# A nanobody against dolichyl-phosphate beta-glucosyltransferase, swap by swap

The surface covered by this nanobody ran across helices, a short strand and neighboring loops of dolichyl-phosphate beta-glucosyltransferase from Candidatus Moranbacteria, and mixed nonpolar side chains with charged ones. All structures and outcomes here came from model predictions, so experiments might show something different.

Target sequence: MTSSKIPIQNSMSESKLYLSIVIPAYNEGGRKGKEFRKNLGDIVKYLDKKEISYEVVVVSDGSKDNTVDVAREFSKVIKKLIVIDRKVNRGKWYSVREGYLKARGQFRLLTDADGATSITNMEGFWPLMKKGEDIIIGSRDLKEARILKHQPKWKEFLGNAGNILIQFLVGLRGIEDTQCGFKVLSEKAVREIVSQLKVDRWGGDFEMLALARKMGYKINEVPVVWVDAGQSLVGVSGLGGYGSTLKELLQVKWRMISGQYKY

Starting nanobody: EVQLVESGGGLVQPGRSLTLSCAASGFTGPIYYMTWYRQAPGKQRELVAFIHFEVTLYADSVKGRFTISRDNAKNSIYLQMNSLRPEDTALYYCAAGGLSPTYSGKIIKYWGQGTQVTVSS

Structure prediction before any mutation:
């Protein structure tokens, strides 16, 4: 290749666009449309008060319902709305990569469409972003919240066991919640890490964080509080969810051993 | 140095109200969550109320009677305790999760000294 042009606008580091909200979406319309609309509305209400420049990037992963139409309703109130209407389902982390790389903000927040982790959790992220931290992830593992919400201990045990397996296999010791859907990466981190990700479905959290650690990035884990959105949203609990996640974890381990990532 | 100072405890009759305050100082970053605990004589310390920015949670024994709130301008939290009962008698502690003063990106828990609430006729 004699030359290449990257469509990502990184040469404008003094860009006026401060934050991109990246929202992967698959069949978030229909019955779920109420939660999706509420979450988008909450994001607008919250960020407009912050007086920052922001955009929202919604990535539809081959949705078969009115997900895209719901997102586009917000073009009236979101000055910079990008809707990527991909017709073929390729997986959540394919969509996350697509959104992170399309985004133009100095910082890029991944958040879920259903609003289970409210945009107001950004209150804990802003100070670290101002200090120039490149990677800030939410952690739902806050003991006091679990106790007061009466979370069953067996669910806590199963979640911890799965996290320990991830920590062992891909070198993420000390990170208590690798899979929280509320993560901020700087433009630099997106360019260096996300561009190399290969996992398409459910295991992209641990691929991204494992690569980040190998590259010497500091990973800041801060508490977030989550709420049920009123519907049972089974994010990774589909029929192939656990088997696909383990397969992806092993693939990440193999790629690390066989030198398929640039450090 | 991080300090949490509770106030507002005292002796009250059953059915009356008290407001506890917890003033936070010395934090170099955000306070991610704050909590109230209580410990009655001869019993283990129990979690009473929790606040994470705008989200509040309560122990079942105090729901509907106690309200936690936060004043960001004064860097303080409050526990409004209504319809007090003798079983609410305890030493009440404030706790907060904030950034370590060392360069780590870790959240650590800080404790106050406690304020006594006694509900007695």
């Amino acid at each position: 290749m004699t030359s290449s042009k990257i469509p990502i606008q990184n040469s404008m580091s003094e860009s006026k666009l401060y934050l991109s909200i990246v929202i992967p979406a698959y069949n978030e319309g229909g019955r779920k449309g109420k939660e999706f609309r509420k979450n988008l509305g909450d994001i607008v209400k919250y960020l407009d008060k912050k007086e920052i420049s922001y955009e929202v990037v919604v990535v539809s992963d081959g949705s078969k319902d009115n997900t895209v139409d719901v997102a586009r309703e917000f073009s009236k109130v979101i000055k910079k709305l990008i809707v990527i209407d991909r017709k073929v389902n390729r997986g959540k982390w394919y969509s996350v990569r697509e959104g992170y790389l399309k985004a133009r903000g100095q910082f890029r927040l991944l958040t879920d469409a259903d609003g289970a982790t409210s945009i107001t959790n950004m209150e804990g992220f802003w100070p670290l972003m101002k200090k120039g931290e490149d990677i800030i992830i939410g952690s739902r593992d806050l003991k006091e919240a679990r106790i007061l919400k009466h979370q069953p201990k067996w669910k806590e045990f199963l979640g911890n066991a799965g996290n320990i397996l991830i920590q062992f296999l891909v070198g993420l010791r000390g990170i208590e919640d690798t899979q929280c859907g509320f993560k901020v990466l700087s433009e630099k981190a997106v360019r260096e890490i996300v561009s190399q990700l290969k996992v398409d479905r459910w295991g992209g959290d641990f691929e991204m964080l494992a690569l980040a650690r190998k590259m010497g990035y500091k990973i800041n884990e801060v508490p977030v509080v989550w709420v049920d959105a009123g519907q049972s949203l089974v994010g990774v609990s589909g029929l192939g969810g656990y088997g696909s996640t383990l397969k992806e974890l092993l693939q990440v381990k193999w790629r690390m051993i066989s030198g398929q990532y640039k450090y | 140095e991080v300090q949490l100072v509770e106030s507002g405890g005292g002796l009250v009759q059953p059915g009356r109200s008290l407001t506890l305050s917890c003033a936070a100082s010395g934090f170099t970053g955000p306070i991610y969550y704050m909590t109230w605990y209580r410990q009655a004589p001869g019993k283990q310390r129990e979690l009473v109320a929790f606040i994470h920015f705008e989200v509040t949670l309560y122990a079942d024994s105090v729901k509907g009677r106690f309200t936690i709130s936060r004043d960001n301008a004064k860097n303080s939290i409050y526990l409004q305790m209504n319809s007090l009962r003798p079983e609410d008698t305890a030493l009440y502690y404030c706790a907060a999760g904030g950034l370590s003063p060392t360069y780590s990106g870790k959240i650590i828990k800080y404790w106050g000294q406690g304020t006594q609430v006694t509900v007695s006729s």

Numbering is sequential along each chain rather than by an antibody scheme. Every swap was in the binder, whose three binding loops are CDR1, CDR2 and CDR3.

## CDR2 and its neighboring loops

The first mutant was Val55Ile/Gly105Ser. Val55 in CDR2 rested against target Val225, while Gly105 in CDR3 only grazed target Lys218, Asn220 and Glu221. The pair was predicted to be harmless but no help, and was not kept. Ile55 met the same valine, Ser105 stayed peripheral, and binder His52 traded its hydrogen bond to the target Pro223 backbone for one to Asn121.

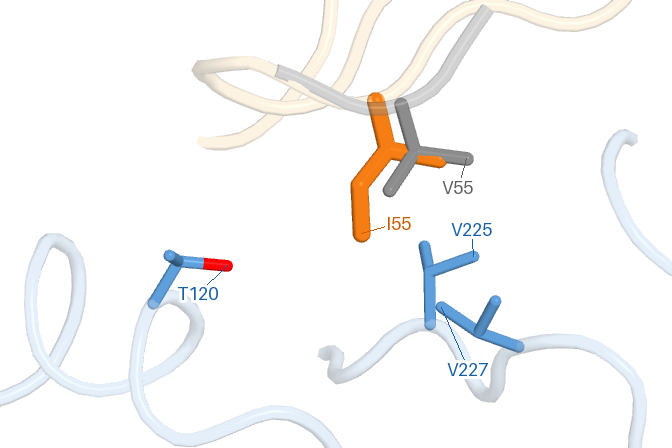
Val55Ile beside target Thr120, Val225 and Val227, with the old side chain in gray, the new one in orange and target residues in blue. These views use one predicted model apiece and draw its polar contacts as dashes; some don't hold up in repeat predictions, and the text doesn't count them.

His52Glu/Phe53Val changed two adjacent CDR2 rings. His52 had bonded to the target Pro223 backbone and touched Val224 and Val225, and Phe53 had covered target Glu123 and Gly124. The calculation strongly disfavored this mutant and could not place it reliably. Lost ring packing and a new negative charge near target Glu123 were both plausible causes.

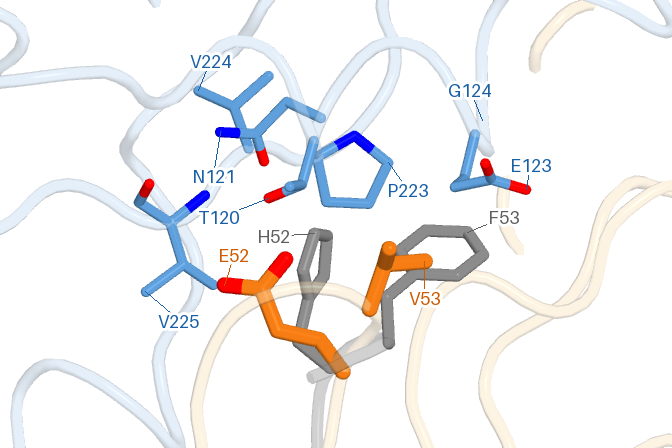
His52Glu/Phe53Val laid onto the earlier design's pose, near target Thr120, Glu123, Gly124, Pro223 and Val225.

In Tyr33Thr/Tyr103Phe, the CDR1 tyrosine had lain against target Leu142 and Glu144, whereas the CDR3 one had only brushed target Lys218. The modelled interaction got much weaker, with no dependable binding geometry. Shrinking the well-engaged Tyr33 seemed the likelier cause, though the swaps were not separated.

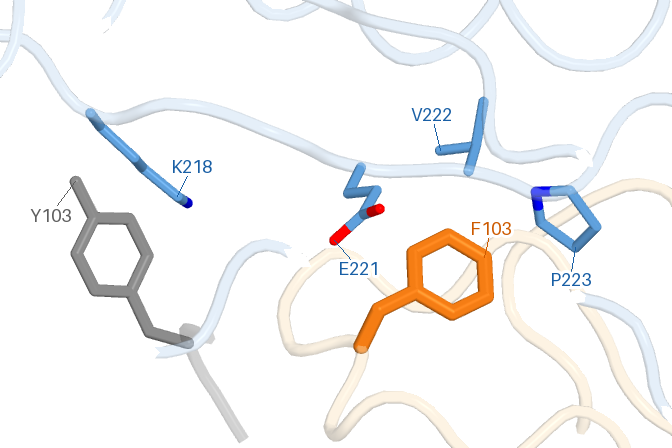
Tyr103Phe laid onto the earlier design's pose, with target Lys218, Glu221, Val222 and Pro223.

## CDR3 and the rim of the interface

Gly98Glu, again made on the starting design, altered a CDR3 residue with no lasting target contact. It was predicted to bind more tightly and became the best design so far. Glu98 made no steady contact either, but the pose shifted. Binder Tyr32 gave up its bond to target Gly124 and its contact with Val222, bonding instead to Asn121 and the Pro223 backbone and leaning on Glu123. Binder Pro30 left target Pro127. Replacing a flexible glycine may have reshaped the loop and so reseated the binder.

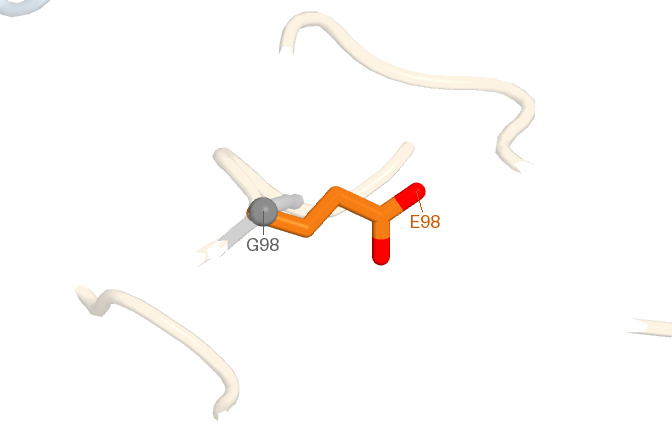
Gly98Glu with the old binder laid onto the new pose and no target residue close enough to draw.

Val55Ile/Ser104Ile was built on that design, where Val55 sat loosely by target Ser118, Val225 and Val227, and Ser104 skimmed target Leu128. This mutant was predicted to bind more weakly. Ile55 did settle against target Val225, and Ile104 against target Leu128 and Asn220. Among the changes elsewhere, however, binder His52 lost a hydrogen bond to target Thr120 and binder Thr35 lost touch with target Glu144. The extra packing may have come at the expense of better contacts.

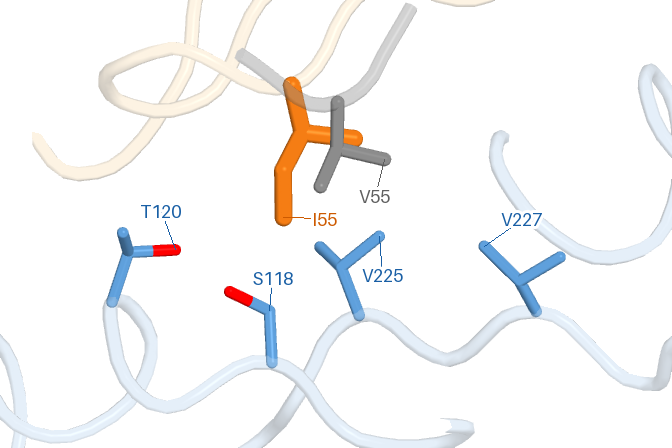
Val55Ile with target Ser118, Thr120, Val225 and Val227.

Tyr58Trp/Thr102Glu changed two rim residues, which had made glancing contact with target Leu148 and Lys131, respectively. The calculation disfavored it. Trp58 stayed marginal, and Glu102 bonded to target Lys131 through its own backbone rather than forming a salt bridge. Binder Tyr103 came away from target Gly124, and binder Thr35 from target Glu144, losses that perhaps outweighed the new bond.

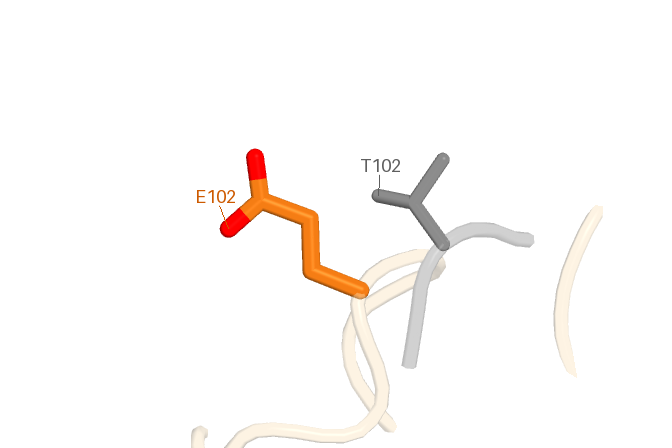
Thr102Glu, with no target residue near enough to be shown.

## Around target Glu144, Thr120 and Gly124

Tyr33Arg replaced a ring that, in the best design so far, lay on target Leu142 and Glu144 and also hydrogen-bonded to Glu144. The swap was predicted to be very harmful, and no trustworthy pose emerged. Arginine could in principle pair with the glutamate, but a flexible charged chain apparently could not stand in for a flat ring bearing a hydroxyl.

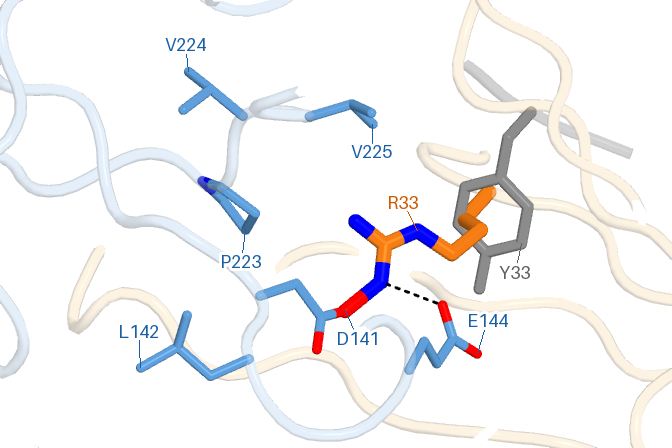
Tyr33Arg with target Asp141, Leu142, Glu144 and Pro223 through Val225.

His52Gln altered a residue that now bonded to both the backbone and side chain of target Thr120, while touching Val225 as well. The modelled interaction got weaker. Gln52 kept only the valine contact, and binder Tyr32 lost its hold on target Asn121 and Glu123. Glutamine can form hydrogen bonds too, so the histidine ring's shape and the placement of its nitrogens probably mattered.

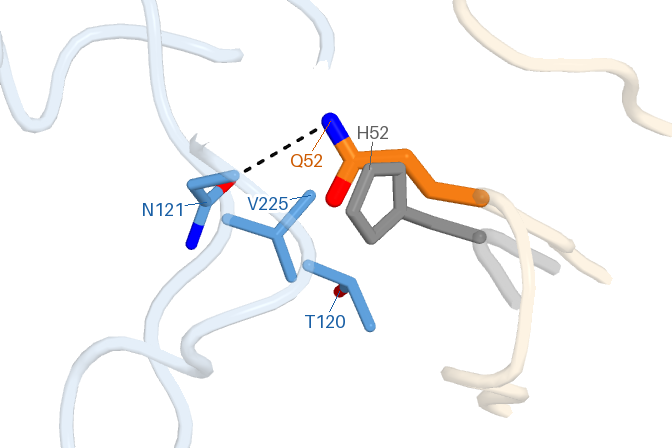
His52Gln with target Thr120, Asn121 and Val225.

Tyr32Asn shortened the CDR1 residue that spanned target Asn121, Glu123 and the Pro223 backbone. This mutant was predicted to bind far more weakly. Asn32 scarcely reached target Gly124 and Pro223, and binder His52 and Tyr103 lost hydrogen bonds to target Thr120 and Gly124, respectively. The tyrosine's reach likely helped keep its neighbors seated too.

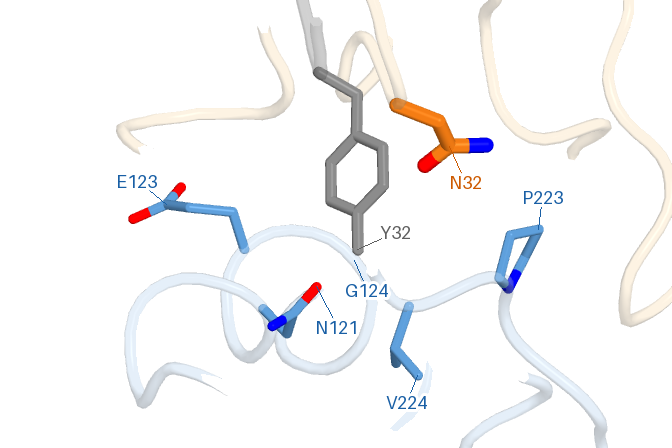
Tyr32Asn with target Asn121, Glu123, Gly124, Pro223 and Val224.

Ala59Tyr/Leu99Tyr enlarged two lightly engaged residues, Ala59 near target Leu148 and Leu99 near target Glu123 and Gly124. It was heavily disfavored by the calculation, leaving the Gly98Glu mutant as the best design so far. Tyr59 gained nothing, while Tyr99 lay against target Gly124 and bonded to its backbone. Binder Tyr32 moved its packing from target Glu123 to Pro223, and binder Thr35 left target Glu144. These modest changes did not explain so large a drop.

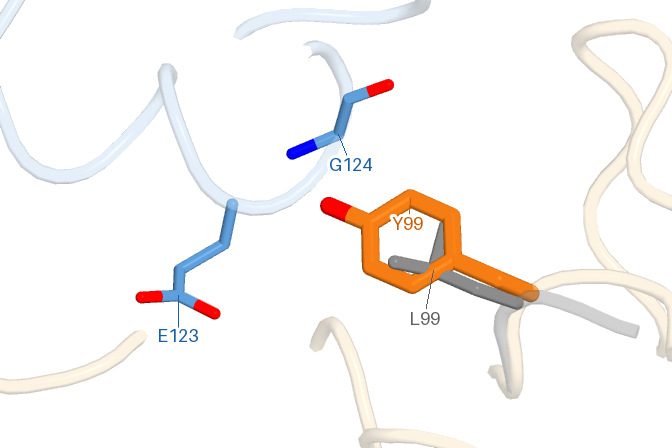
Leu99Tyr with target Glu123 and Gly124.

## Along the target strand at Glu221

Tyr103Asp/Gly105Ser changed two CDR3 positions. Tyr103 had covered target Gly124, Pro127 and Leu128, with hydrogen bonds to Gly124 and Lys131, while Gly105 hovered by target Glu221 through Pro223. The pair was predicted to be helpful and was carried forward with Gly98Glu.

Asp103 held no steady contact, but Ser105 formed a backbone-to-backbone hydrogen bond with target Glu221. Binder Ser104 also bonded to that backbone, and binder Leu99 settled onto target Val222 and Pro223. The loop seemed to have exchanged helix contacts for a better fit along the strand. Gly105Ser had brought no such bond in the first mutant, so its effect probably depended on the surrounding loop.

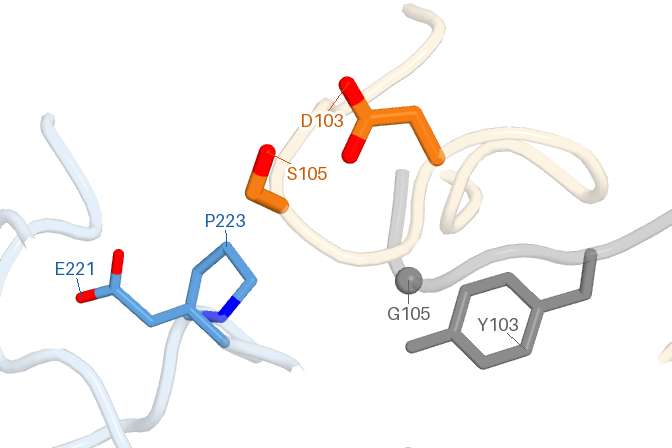
Tyr103Asp/Gly105Ser with the old binder laid onto the new pose, beside target Glu221 and Pro223.

Tyr32Thr/Ser104His replaced two residues that bonded to the target backbone, Tyr32 at Pro223 and Ser104 at Glu221. Predicted binding became much weaker. Thr32 only brushed target Leu142 and Val225, and His104 lay against target Pro127 and Leu128, with neither keeping its bond. This fitted the earlier suggestion that position 32 needed reach, although His104 may have shared the blame.

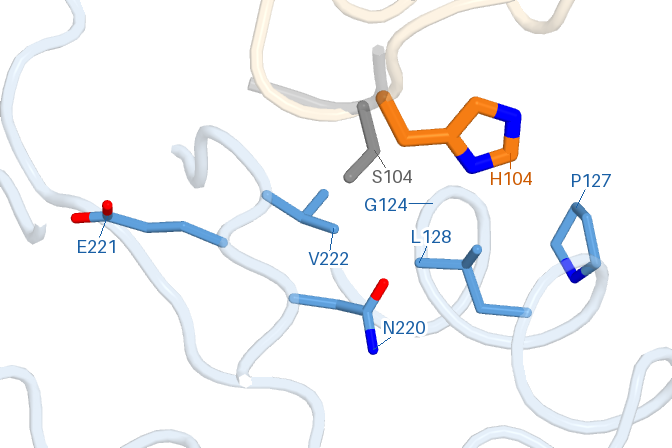
Ser104His with target Gly124, Pro127, Leu128 and Asn220 through Val222.

## The CDR2 tip and the other loops

In Val55Ile/Leu99Asn, Val55 had been loosely associated with target Ser118, Val225 and Val227, and Leu99 had rested on target Gly124, Val222 and Pro223. The modelled interaction got stronger, and both swaps were kept. Ile55 pressed against target Val225, Asn99 made only light contact, and binder Phe53 reached target Tyr46. A snugger CDR2 may have outweighed the lost leucine packing. Since Val55Ile had also appeared in a neutral and a disfavored pair, it could not be credited alone.

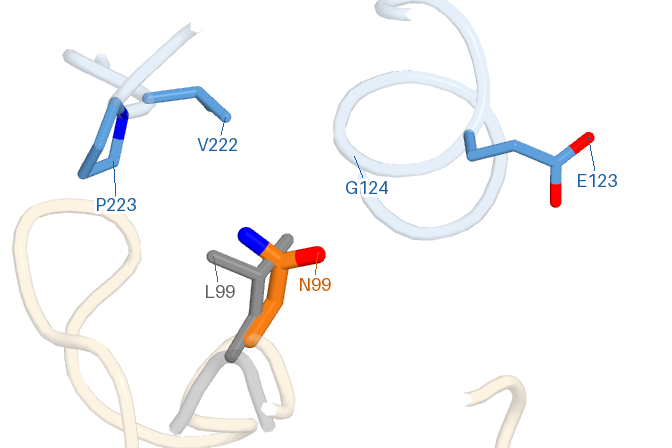
Leu99Asn with target Glu123, Gly124, Val222 and Pro223.

Tyr33Pro/Glu54Lys changed the ring lying on target Leu142 and Glu144, along with a glutamate that formed a salt bridge to target Lys45. The calculation judged it very harmful and found no reliable pose. Proline removed the aromatic ring and may have distorted CDR1, while Lys54 would face a like charge. Either could have been enough.

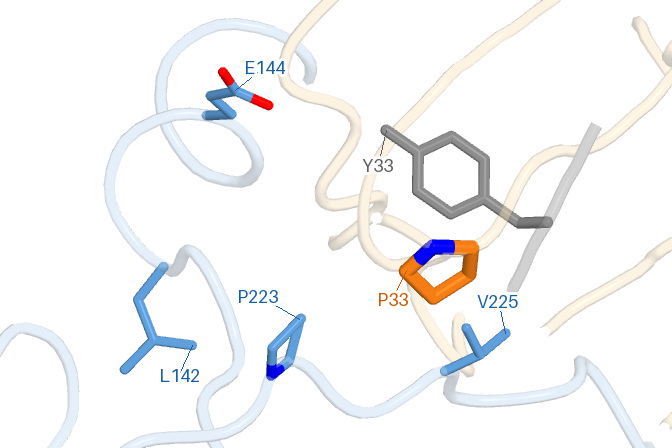
Tyr33Pro with target Leu142, Glu144, Pro223 and Val225.

## The interface as a whole

The best design overall carried Val55Ile/Gly98Glu/Leu99Asn/Tyr103Asp/Gly105Ser. It was predicted to bind far more tightly than the start, with a confidently modelled interface.

Final nanobody: EVQLVESGGGLVQPGRSLTLSCAASGFTGPIYYMTWYRQAPGKQRELVAFIHFEITLYADSVKGRFTISRDNAKNSIYLQMNSLRPEDTALYYCAAGENSPTDSSKIIKYWGQGTQVTVSS

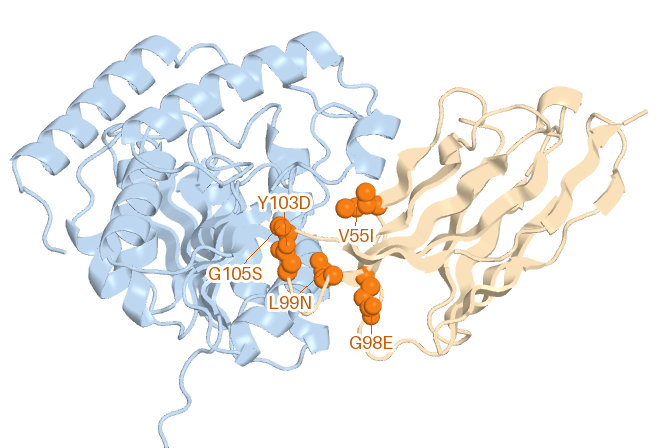
The final complex, with the target in pale blue, the binder in pale orange and side chains that differ from the start as orange spheres.

The predictions favored three binder rings, each supported by a single swap: Tyr32 reaching target Asn121, Glu123 and Pro223, Tyr33 on target Leu142 and Glu144, and His52 bonded to target Thr120. Around them, binder Leu47, Phe50, Phe53, Ile55, Leu57 and Ile107 supplied nonpolar packing, while binder Glu54 and Lys109 paired with target Lys45 and Glu144, though none of these was tested alone.

In CDR3, the calculation preferred glutamate to glycine at 98 and favored a loop with Asn99, Asp103 and small serines at 104 and 105 that bonded to the target Glu221 backbone. It disfavored every replacement tried for the three rings, even with polar or oppositely charged partners nearby, and every mutant that added large aromatic or nonpolar groups at rim positions 58, 59, 99 or 104, even when new contacts appeared.